User: The target is a bacterial DUF5655 domain-containing protein.

Target sequence: MIPASERAFFIGHESALPIYERLREAVCALDEGIEVRVGRSQLSFYGRHMFAAVSFLKARKAADRPPVYLTLTVGLPFRLDTPRVDVATEPYPGRWTHHLTLSLEADVDEELMAWVAEAYDFSEAKR

Starting nanobody sequence: DVQLVESGGGLVQPGGSLRLSCAASESIERINQIAWYRQGPGEQRELVAVILKRGRKFYADSVKGRFTISRDNAKNMVYLLMSNLRPEDTAVYYCNRQSGGPWGQGTQVTVSS

A model of the two together, with the target as the first chain:
Amino acid sequence: MIPASERAFFIGHESALPIYERLREAVCALDEGIEVRVGRSQLSFYGRHMFAAVSFLKARKAADRPPVYLTLTVGLPFRLDTPRVDVATEPYPGRWTHHLTLSLEADVDEELMAWVAEAYDFSEAKR
Amino acid sequence: DVQLVESGGGLVQPGGSLRLSCAASESIERINQIAWYRQGPGEQRELVAVILKRGRKFYADSVKGRFTISRDNAKNMVYLLMSNLRPEDTAVYYCNRQSGGPWGQGTQVTVSS
Repeated sequence: MIPASERAFFIGHESALPIYERLREAVCALDEGIEVRVGRSQLSFYGRHMFAAVSFLKARKAADRPPVYLTLTVGLPFRLDTPRVDVATEPYPGRWTHHLTLSLEADVDEELMAWVAEAYDFSEAKR
Repeated sequence: DVQLVESGGGLVQPGGSLRLSCAASESIERINQIAWYRQGPGEQRELVAVILKRGRKFYADSVKGRFTISRDNAKNMVYLLMSNLRPEDTAVYYCNRQSGGPWGQGTQVTVSS
């Protein structure tokens, strides 16, 4: 079901593709209008604006990074207080960028999706 | 600091229903996410349901179709309506902001004949 352009992002990282397939299905189910845009270093989820992205960014230290992983980046109006977040920064007041490392399909759970849905709702409220 | 206090637990027979309440110390309109978690004997705390500020809801697979989370902004309350309860739903139930924060004492739900 994944377009060829998106699958190509995973050349050399094919073991991470099942994680992405699970995540893509769940994210796109939030709204019919959600699109994926393919970039050089990330796949970005868009409504009216970008609200989340996946990449192979090495947010977690090498000693703790699983051999198969996918990094989820989400923008929220608050900082998450959870060990699941590897990096959180506030590039603008009231806008927090979070990087989370996913290593299993099961990491795409209802807790994660509630955060992604919040990022989507936050993004859609912007003008 | 918002405080969330759980209530409404009790003993119920299998197949029965129970409504848990989560009372907030301040307006829940300012709280982005409120969630119900549960912890059974010897188990890790697990997510049960989440309600977002704009009303979007999420449920663990184990409770989909049986539990309903809702919010009442006028009363500063979040509810968990539990239907068709099973012995495996026995746990201490907690509400918390999914962004984090201190845990309350919880409310015990026991499903037993």

Reply: All structures and binding effects here come from computation, not measurement.

User: The first trial makes L52Y and R56K in the binder's CDR2, numbering sequentially along each chain. L52 rests against target A117 and E118, while R56 hydrogen-bonds to the target's L30 backbone and forms a salt bridge with its D121. Predict the outcome for complex formation.

Reply: Complex formation is predicted to be strongly disfavoured, so the starting design remains the baseline. No reliable binding arrangement emerges. Tyrosine may be too bulky, or lysine unable to make both of arginine's interactions, but the two effects cannot be separated.

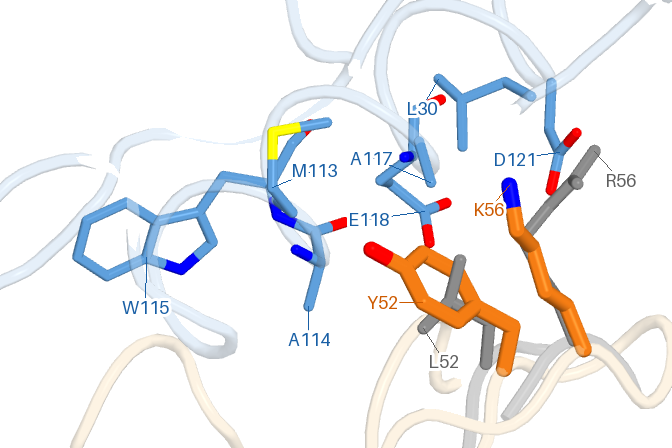
L52Y and R56K overlaid on the baseline pose near target L30, A117, E118 and D121, with old side chains gray, new ones orange and target residues blue. Throughout, dashed lines are the polar contacts of just the one model drawn; the description keeps to bonds found in a majority of the models.

User: Binder F58, in CDR2, lies against target E110, M113, A114 and A117. Briefly: F58Y and binding?

Reply: It greatly impairs predicted binding and is dropped. The variant cannot be placed with confidence. Tyrosine adds only a hydroxyl, so this largely nonpolar patch of helix may have little tolerance for a polar group.

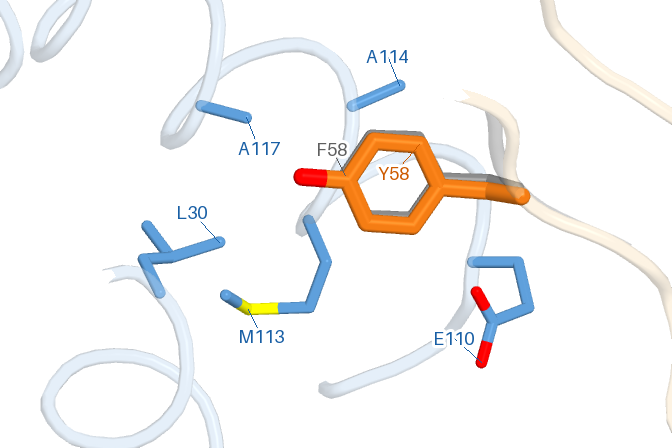
F58Y overlaid on the baseline pose beside target E110, M113, A114 and A117.

User: Binder L52 contacts target A117 and E118, and binder Y59, also in CDR2, grazes target E110. Does L52R with Y59H hurt binding?

Reply: Yes, predicted binding suffers badly, and the baseline stays. There is no dependable pose to inspect. Arginine might seem suited to the nearby acidic residues, but leucine's compact packing may matter more. Y59H could also contribute.

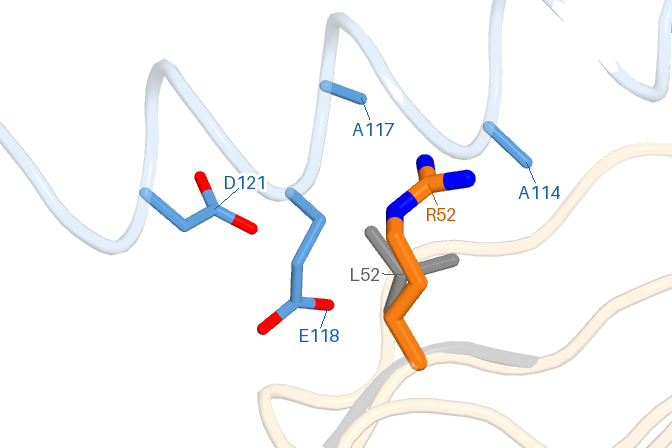
L52R overlaid on the baseline pose near target A117, E118 and D121.

User: In CDR1, Q33 touches target A114 and hydrogen-bonds to its backbone. In CDR2, R54 leans on target D121. Predict the outcome of Q33K with R54K.

Reply: Complex formation is predicted to be about the same, and neither substitution is kept. The binder adopts a different pose. Its K33 contacts target A117 and E118, with a salt bridge to E118 and a backbone hydrogen bond with D121, while its K54 pairs with target E32. The new salt bridges may merely compensate for what the rearrangement gives up.

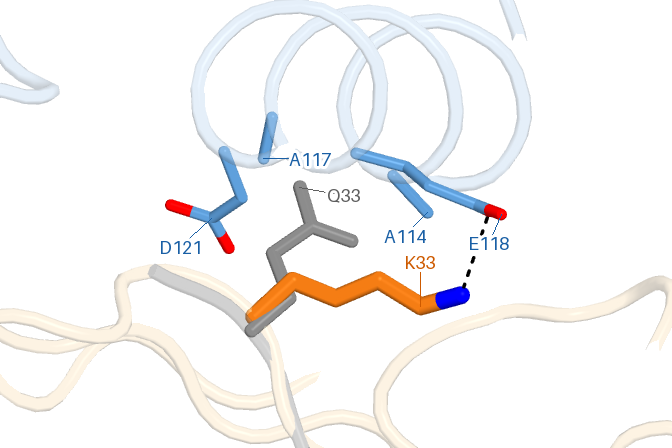
Q33K near target A114, A117, E118 and D121, with the old binder overlaid on the new pose.

User: Binder F58 covers the target patch around M113. Q98, in CDR3, touches target W115 and hydrogen-bonds to the backbone of target E111. Briefly: F58M with Q98R and binding?

Reply: The pair sharply impairs modelled binding and is discarded. No trustworthy complex emerges. Flexible methionine may replace a flat ring poorly, or arginine may not fit beside target W115.

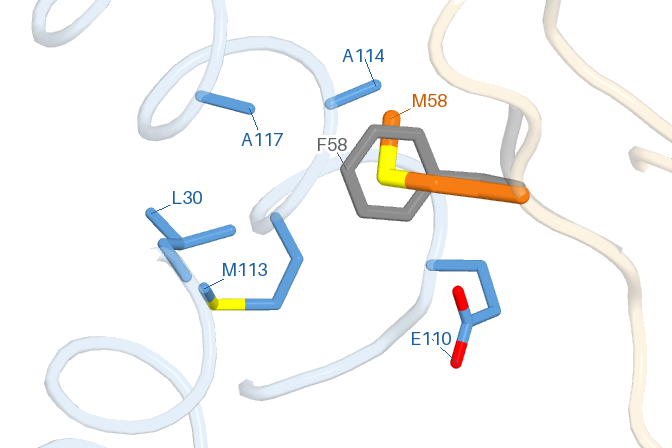
F58M overlaid on the baseline pose near target E110, M113, A114 and A117.

User: Those same binder residues, facing target M113 and W115 respectively, now receive F58M and Q98Y. Does that hurt binding?

Reply: Yes, the predicted loss is again large, so the baseline holds. The pose is again uncertain. The shared F58M is a natural suspect, but arginine and tyrosine could each be unsuitable at binder position 98.

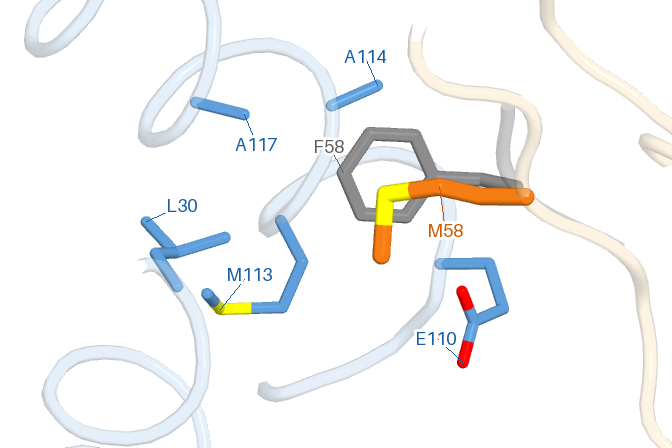
F58M superimposed on the baseline pose among target L30, E110, M113, A114 and A117.

User: N32 in CDR1 contacts target F78 and E118. S99 in CDR3 also touches F78 and shares a backbone-to-backbone hydrogen bond with target D81. Predict the outcome of N32G with S99D.

Reply: Complex formation is predicted to be heavily disfavoured, and both are dropped. Without a credible pose, the reasons are conjecture: glycine removes a contacting side chain and may loosen the loop, while aspartate could repel target D81.

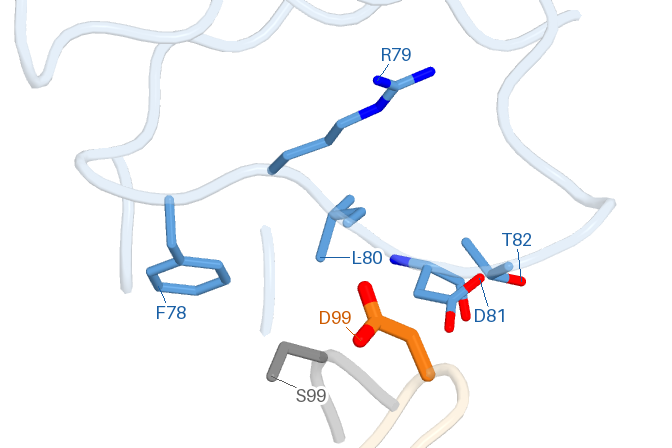
S99D overlaid on the baseline pose beside target F78, R79 and D81.

User: Binder Q98 meets the target's E111 backbone and W115. Briefly: Q98W alone and binding?

Reply: It severely impairs predicted binding, so glutamine stays. No convincing placement is found. A bulky ring probably cannot fit where the slimmer amide hydrogen-bonds, which might also apply to the earlier tyrosine.

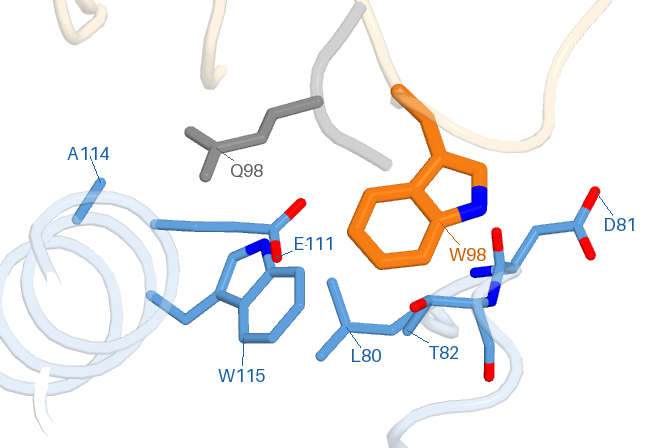
Q98W overlaid on the baseline pose near target D81, E111 and W115.

User: Binder R54 rests against target D121. Does R54S hurt binding?

Reply: No, it is predicted to help greatly, and this variant becomes the baseline. S54 hydrogen-bonds to target D121, and a close approach of like charges between binder D61 and target E110 disappears. Arginine makes no salt bridge here despite its charge, so a short hydroxyl side chain may suit the spacing better. Reduced repulsion could also help.

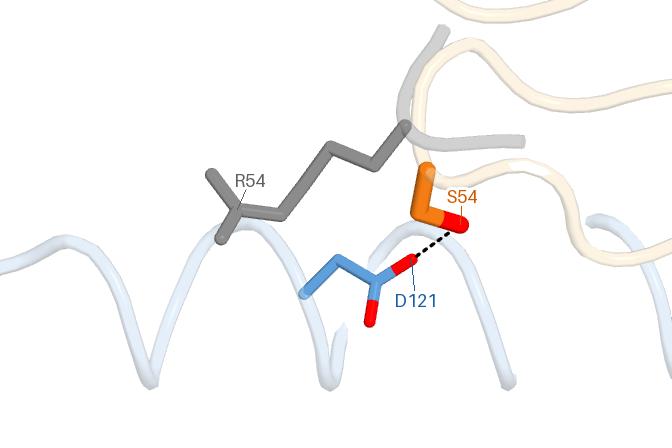
R54S beside target D121.

User: Next come I28L and Q33M in CDR1. I28 has no steady target contact. Q33 now touches target A114 and E118 and hydrogen-bonds to the A114 backbone. Predict the outcome.

Reply: Complex formation is predicted to be strongly favoured, and both join R54S in the baseline. M33 nestles against target F78, A114 and W115. Binder framework residue Y37 gains a hydrogen bond to target E111, and binder Q98 gains one to target W115. Methionine filling a hydrophobic site between loop and helix is the likeliest explanation, though a contribution from I28L cannot be excluded.

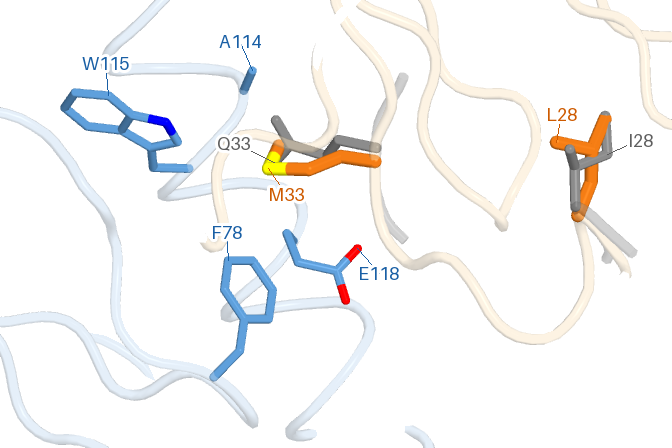
Q33M and I28L with target F78, A114, W115 and E118.

User: In this baseline, binder Y59 makes a backbone hydrogen bond to target E110. Briefly: Y59R and binding?

Reply: Essentially no effect is predicted, and tyrosine stays. R59 only brushes target E110, and binder Q98 loses its hydrogen bond to target W115. No salt bridge forms, which suggests this side chain is peripheral to the interface.

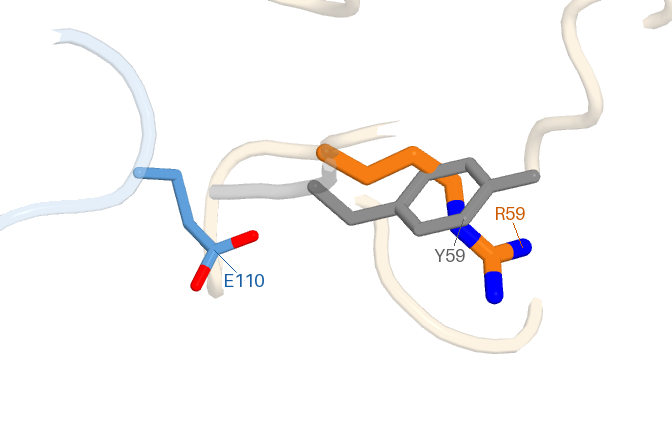
Y59R beside target E110.

User: Binder F58 still spans target E110, M113, A114 and A117. Does F58L hurt binding?

Reply: Yes, computed binding is far weaker, and the baseline stands. L58 reaches only target A114. Binder N32 and M33 lose their packing against target E118 and A114 respectively, binder Y59 loses its hydrogen bond, and binder D61 again approaches target E110. Hydrophobicity alone seems insufficient without the ring's breadth.

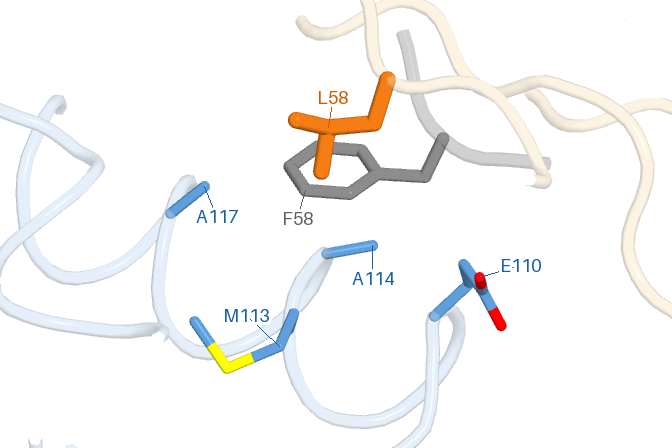
F58L with target E110, M113, A114 and A117.

User: Binder L52 sits on target A117 and E118, and binder R56 links the target's L30 backbone and D121. Predict the outcome of L52R with R56K.

Reply: Complex formation is predicted to be strongly disfavoured, so neither is kept. The binder has no reliable pose. A charge at its position 52 may be costly to bury, and lysine lacks arginine's broad hydrogen-bonding head. Neither position has been changed alone, so their shares are unknown.

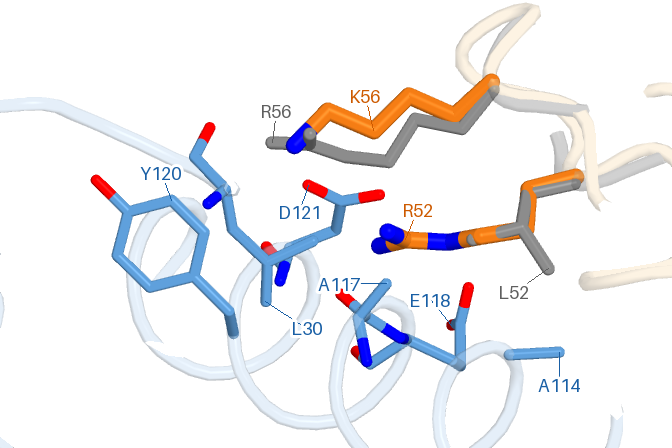
L52R and R56K overlaid on the baseline pose near target L30, A117, E118 and D121.

User: Binder F58 lies along the target helix at M113, and binder S99 touches target F78. Briefly: F58I with S99Y and binding?

Reply: Together they greatly impair predicted binding and are set aside. No clear pose results. Isoleucine may cover too little surface, as leucine apparently does, and tyrosine may crowd the target loop.

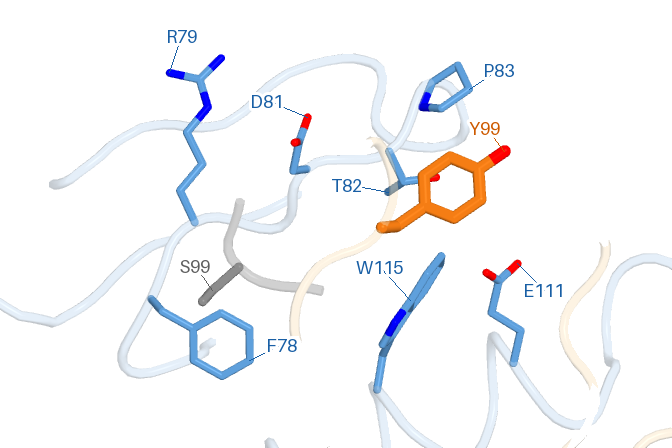
S99Y overlaid on the baseline pose near target F78, R79, D81 and W115.

User: Binder S54 hydrogen-bonds to target D121, and binder F58 covers the patch around target M113. Does S54R with F58Y hurt binding?

Reply: Yes, a large loss is predicted, and the baseline is unchanged. The new contacts cannot be read reliably. Both substitutions plausibly contribute, since one reverses the helpful R54S and the other is unfavourable alone in the starting design.

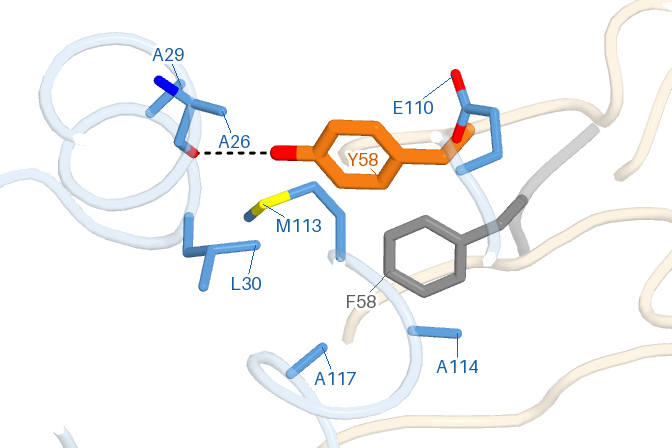
F58Y among target L30, E110, M113, A114 and A117.

User: Binder F58 contacts the target's acidic E110 as well as its M113, A114 and A117. Predict the outcome of F58R.

Reply: Complex formation is predicted to be much less favourable, so phenylalanine stays. R58 forms a salt bridge with target E110 and still touches M113 and A114, but not A117. Binder M33 loses target A114, binder Y37 loses its bond to target E111, and binder R56 sits less snugly on target D121. One charge pair apparently cannot repay these losses.

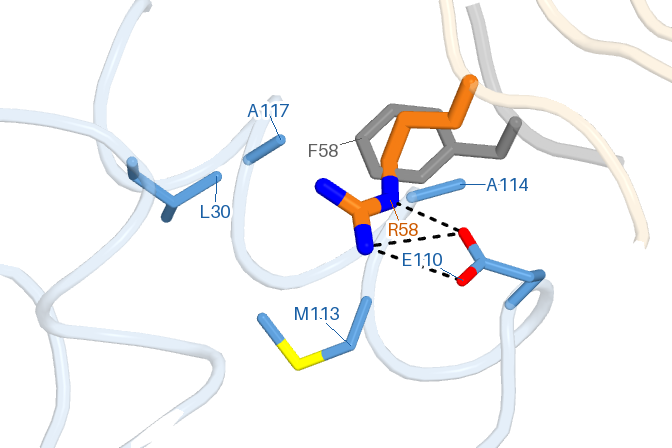
F58R with target E110, M113, A114 and A117.

User: Binder N32 touches target F78 and E118, hydrogen-bonding to the latter. G100 in CDR3 just skims target D81. Briefly: N32S with G100R and binding?

Reply: The pair impairs predicted binding and is not kept. S32 scarcely reaches target F78 and E118, and R100 only grazes target F78, R79 and D81. Binder M33 loses target F78, and binder Q98 loses its hydrogen bonds to target D81 and W115. Serine may be too short, or replacing glycine may distort CDR3.

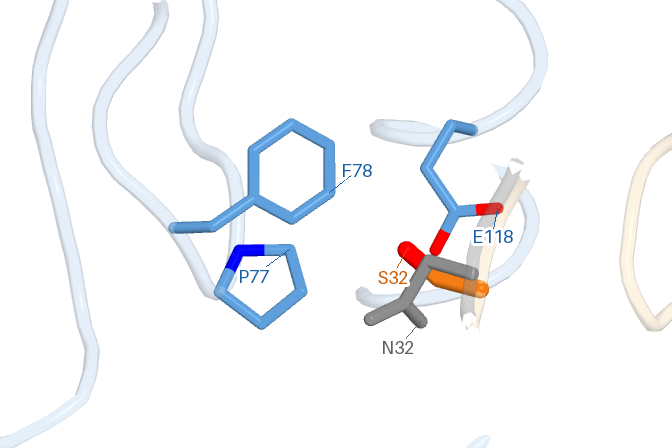
N32S near target P77, F78 and E118.

User: With binder F58 against target E110, M113, A114 and A117, does F58Y alone hurt the current baseline's binding?

Reply: Yes, predicted binding is weaker, though the drop is smaller than in the starting design, and the baseline stays. Y58 keeps the same neighbours, but binder Y37 loses its hydrogen bond to target E111. The local contacts do not explain the decline; the hydroxyl may be awkward to bury.

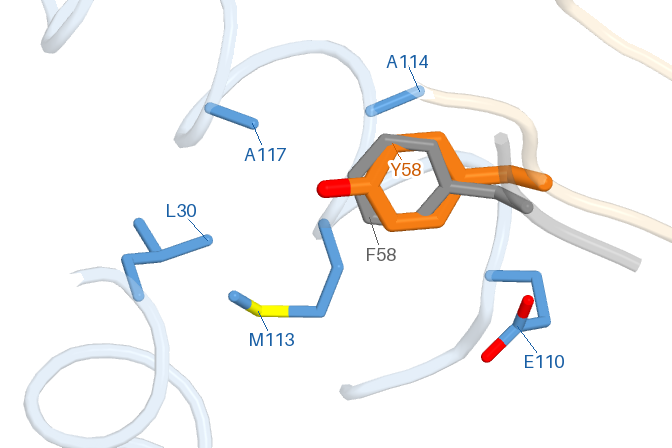
F58Y beside target L30, E110, M113, A114 and A117.

User: Which design is best overall?

Reply: The one carrying I28L, Q33M and R54S. It is predicted to bind far better than the start, with a confidently modelled interface.

Final sequence: DVQLVESGGGLVQPGGSLRLSCAASESLERINMIAWYRQGPGEQRELVAVILKSGRKFYADSVKGRFTISRDNAKNMVYLLMSNLRPEDTAVYYCNRQSGGPWGQGTQVTVSS

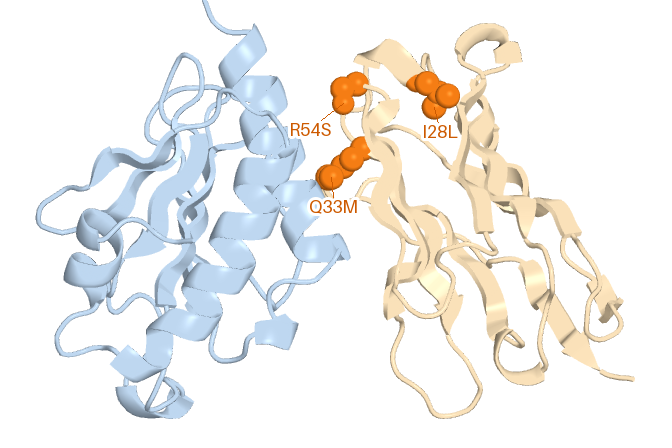
The whole final complex, with the target pale blue, the binder pale orange and side chains that differ from the start as orange spheres.

User: What does this target want from a binder?

Reply: The predictions favour nonpolar coverage of the target helix around M113, A114 and A117. Binder F58 is central, flanked by L47, V50 and L52, and methionine at binder position 33 extends that surface to target F78 and W115.

Around this core, they favour well-placed polar partners for the target's acidic residues: binder S54 and R56 for D121, binder N32 for E118, binder Y37 for E111 and binder K64 for E110. Binder Q98 adds hydrogen bonds to target D81 and W115.

They argue against replacing binder F58, even with tyrosine, putting a bulky ring at position 98, or restoring arginine at 54. Changes at binder positions 32, 52, 56, 99 and 100 also look risky, though that evidence comes only from paired substitutions. Although the site is acidic, no trial that adds positive charge improves predicted binding, so side-chain fit appears to matter more than charge.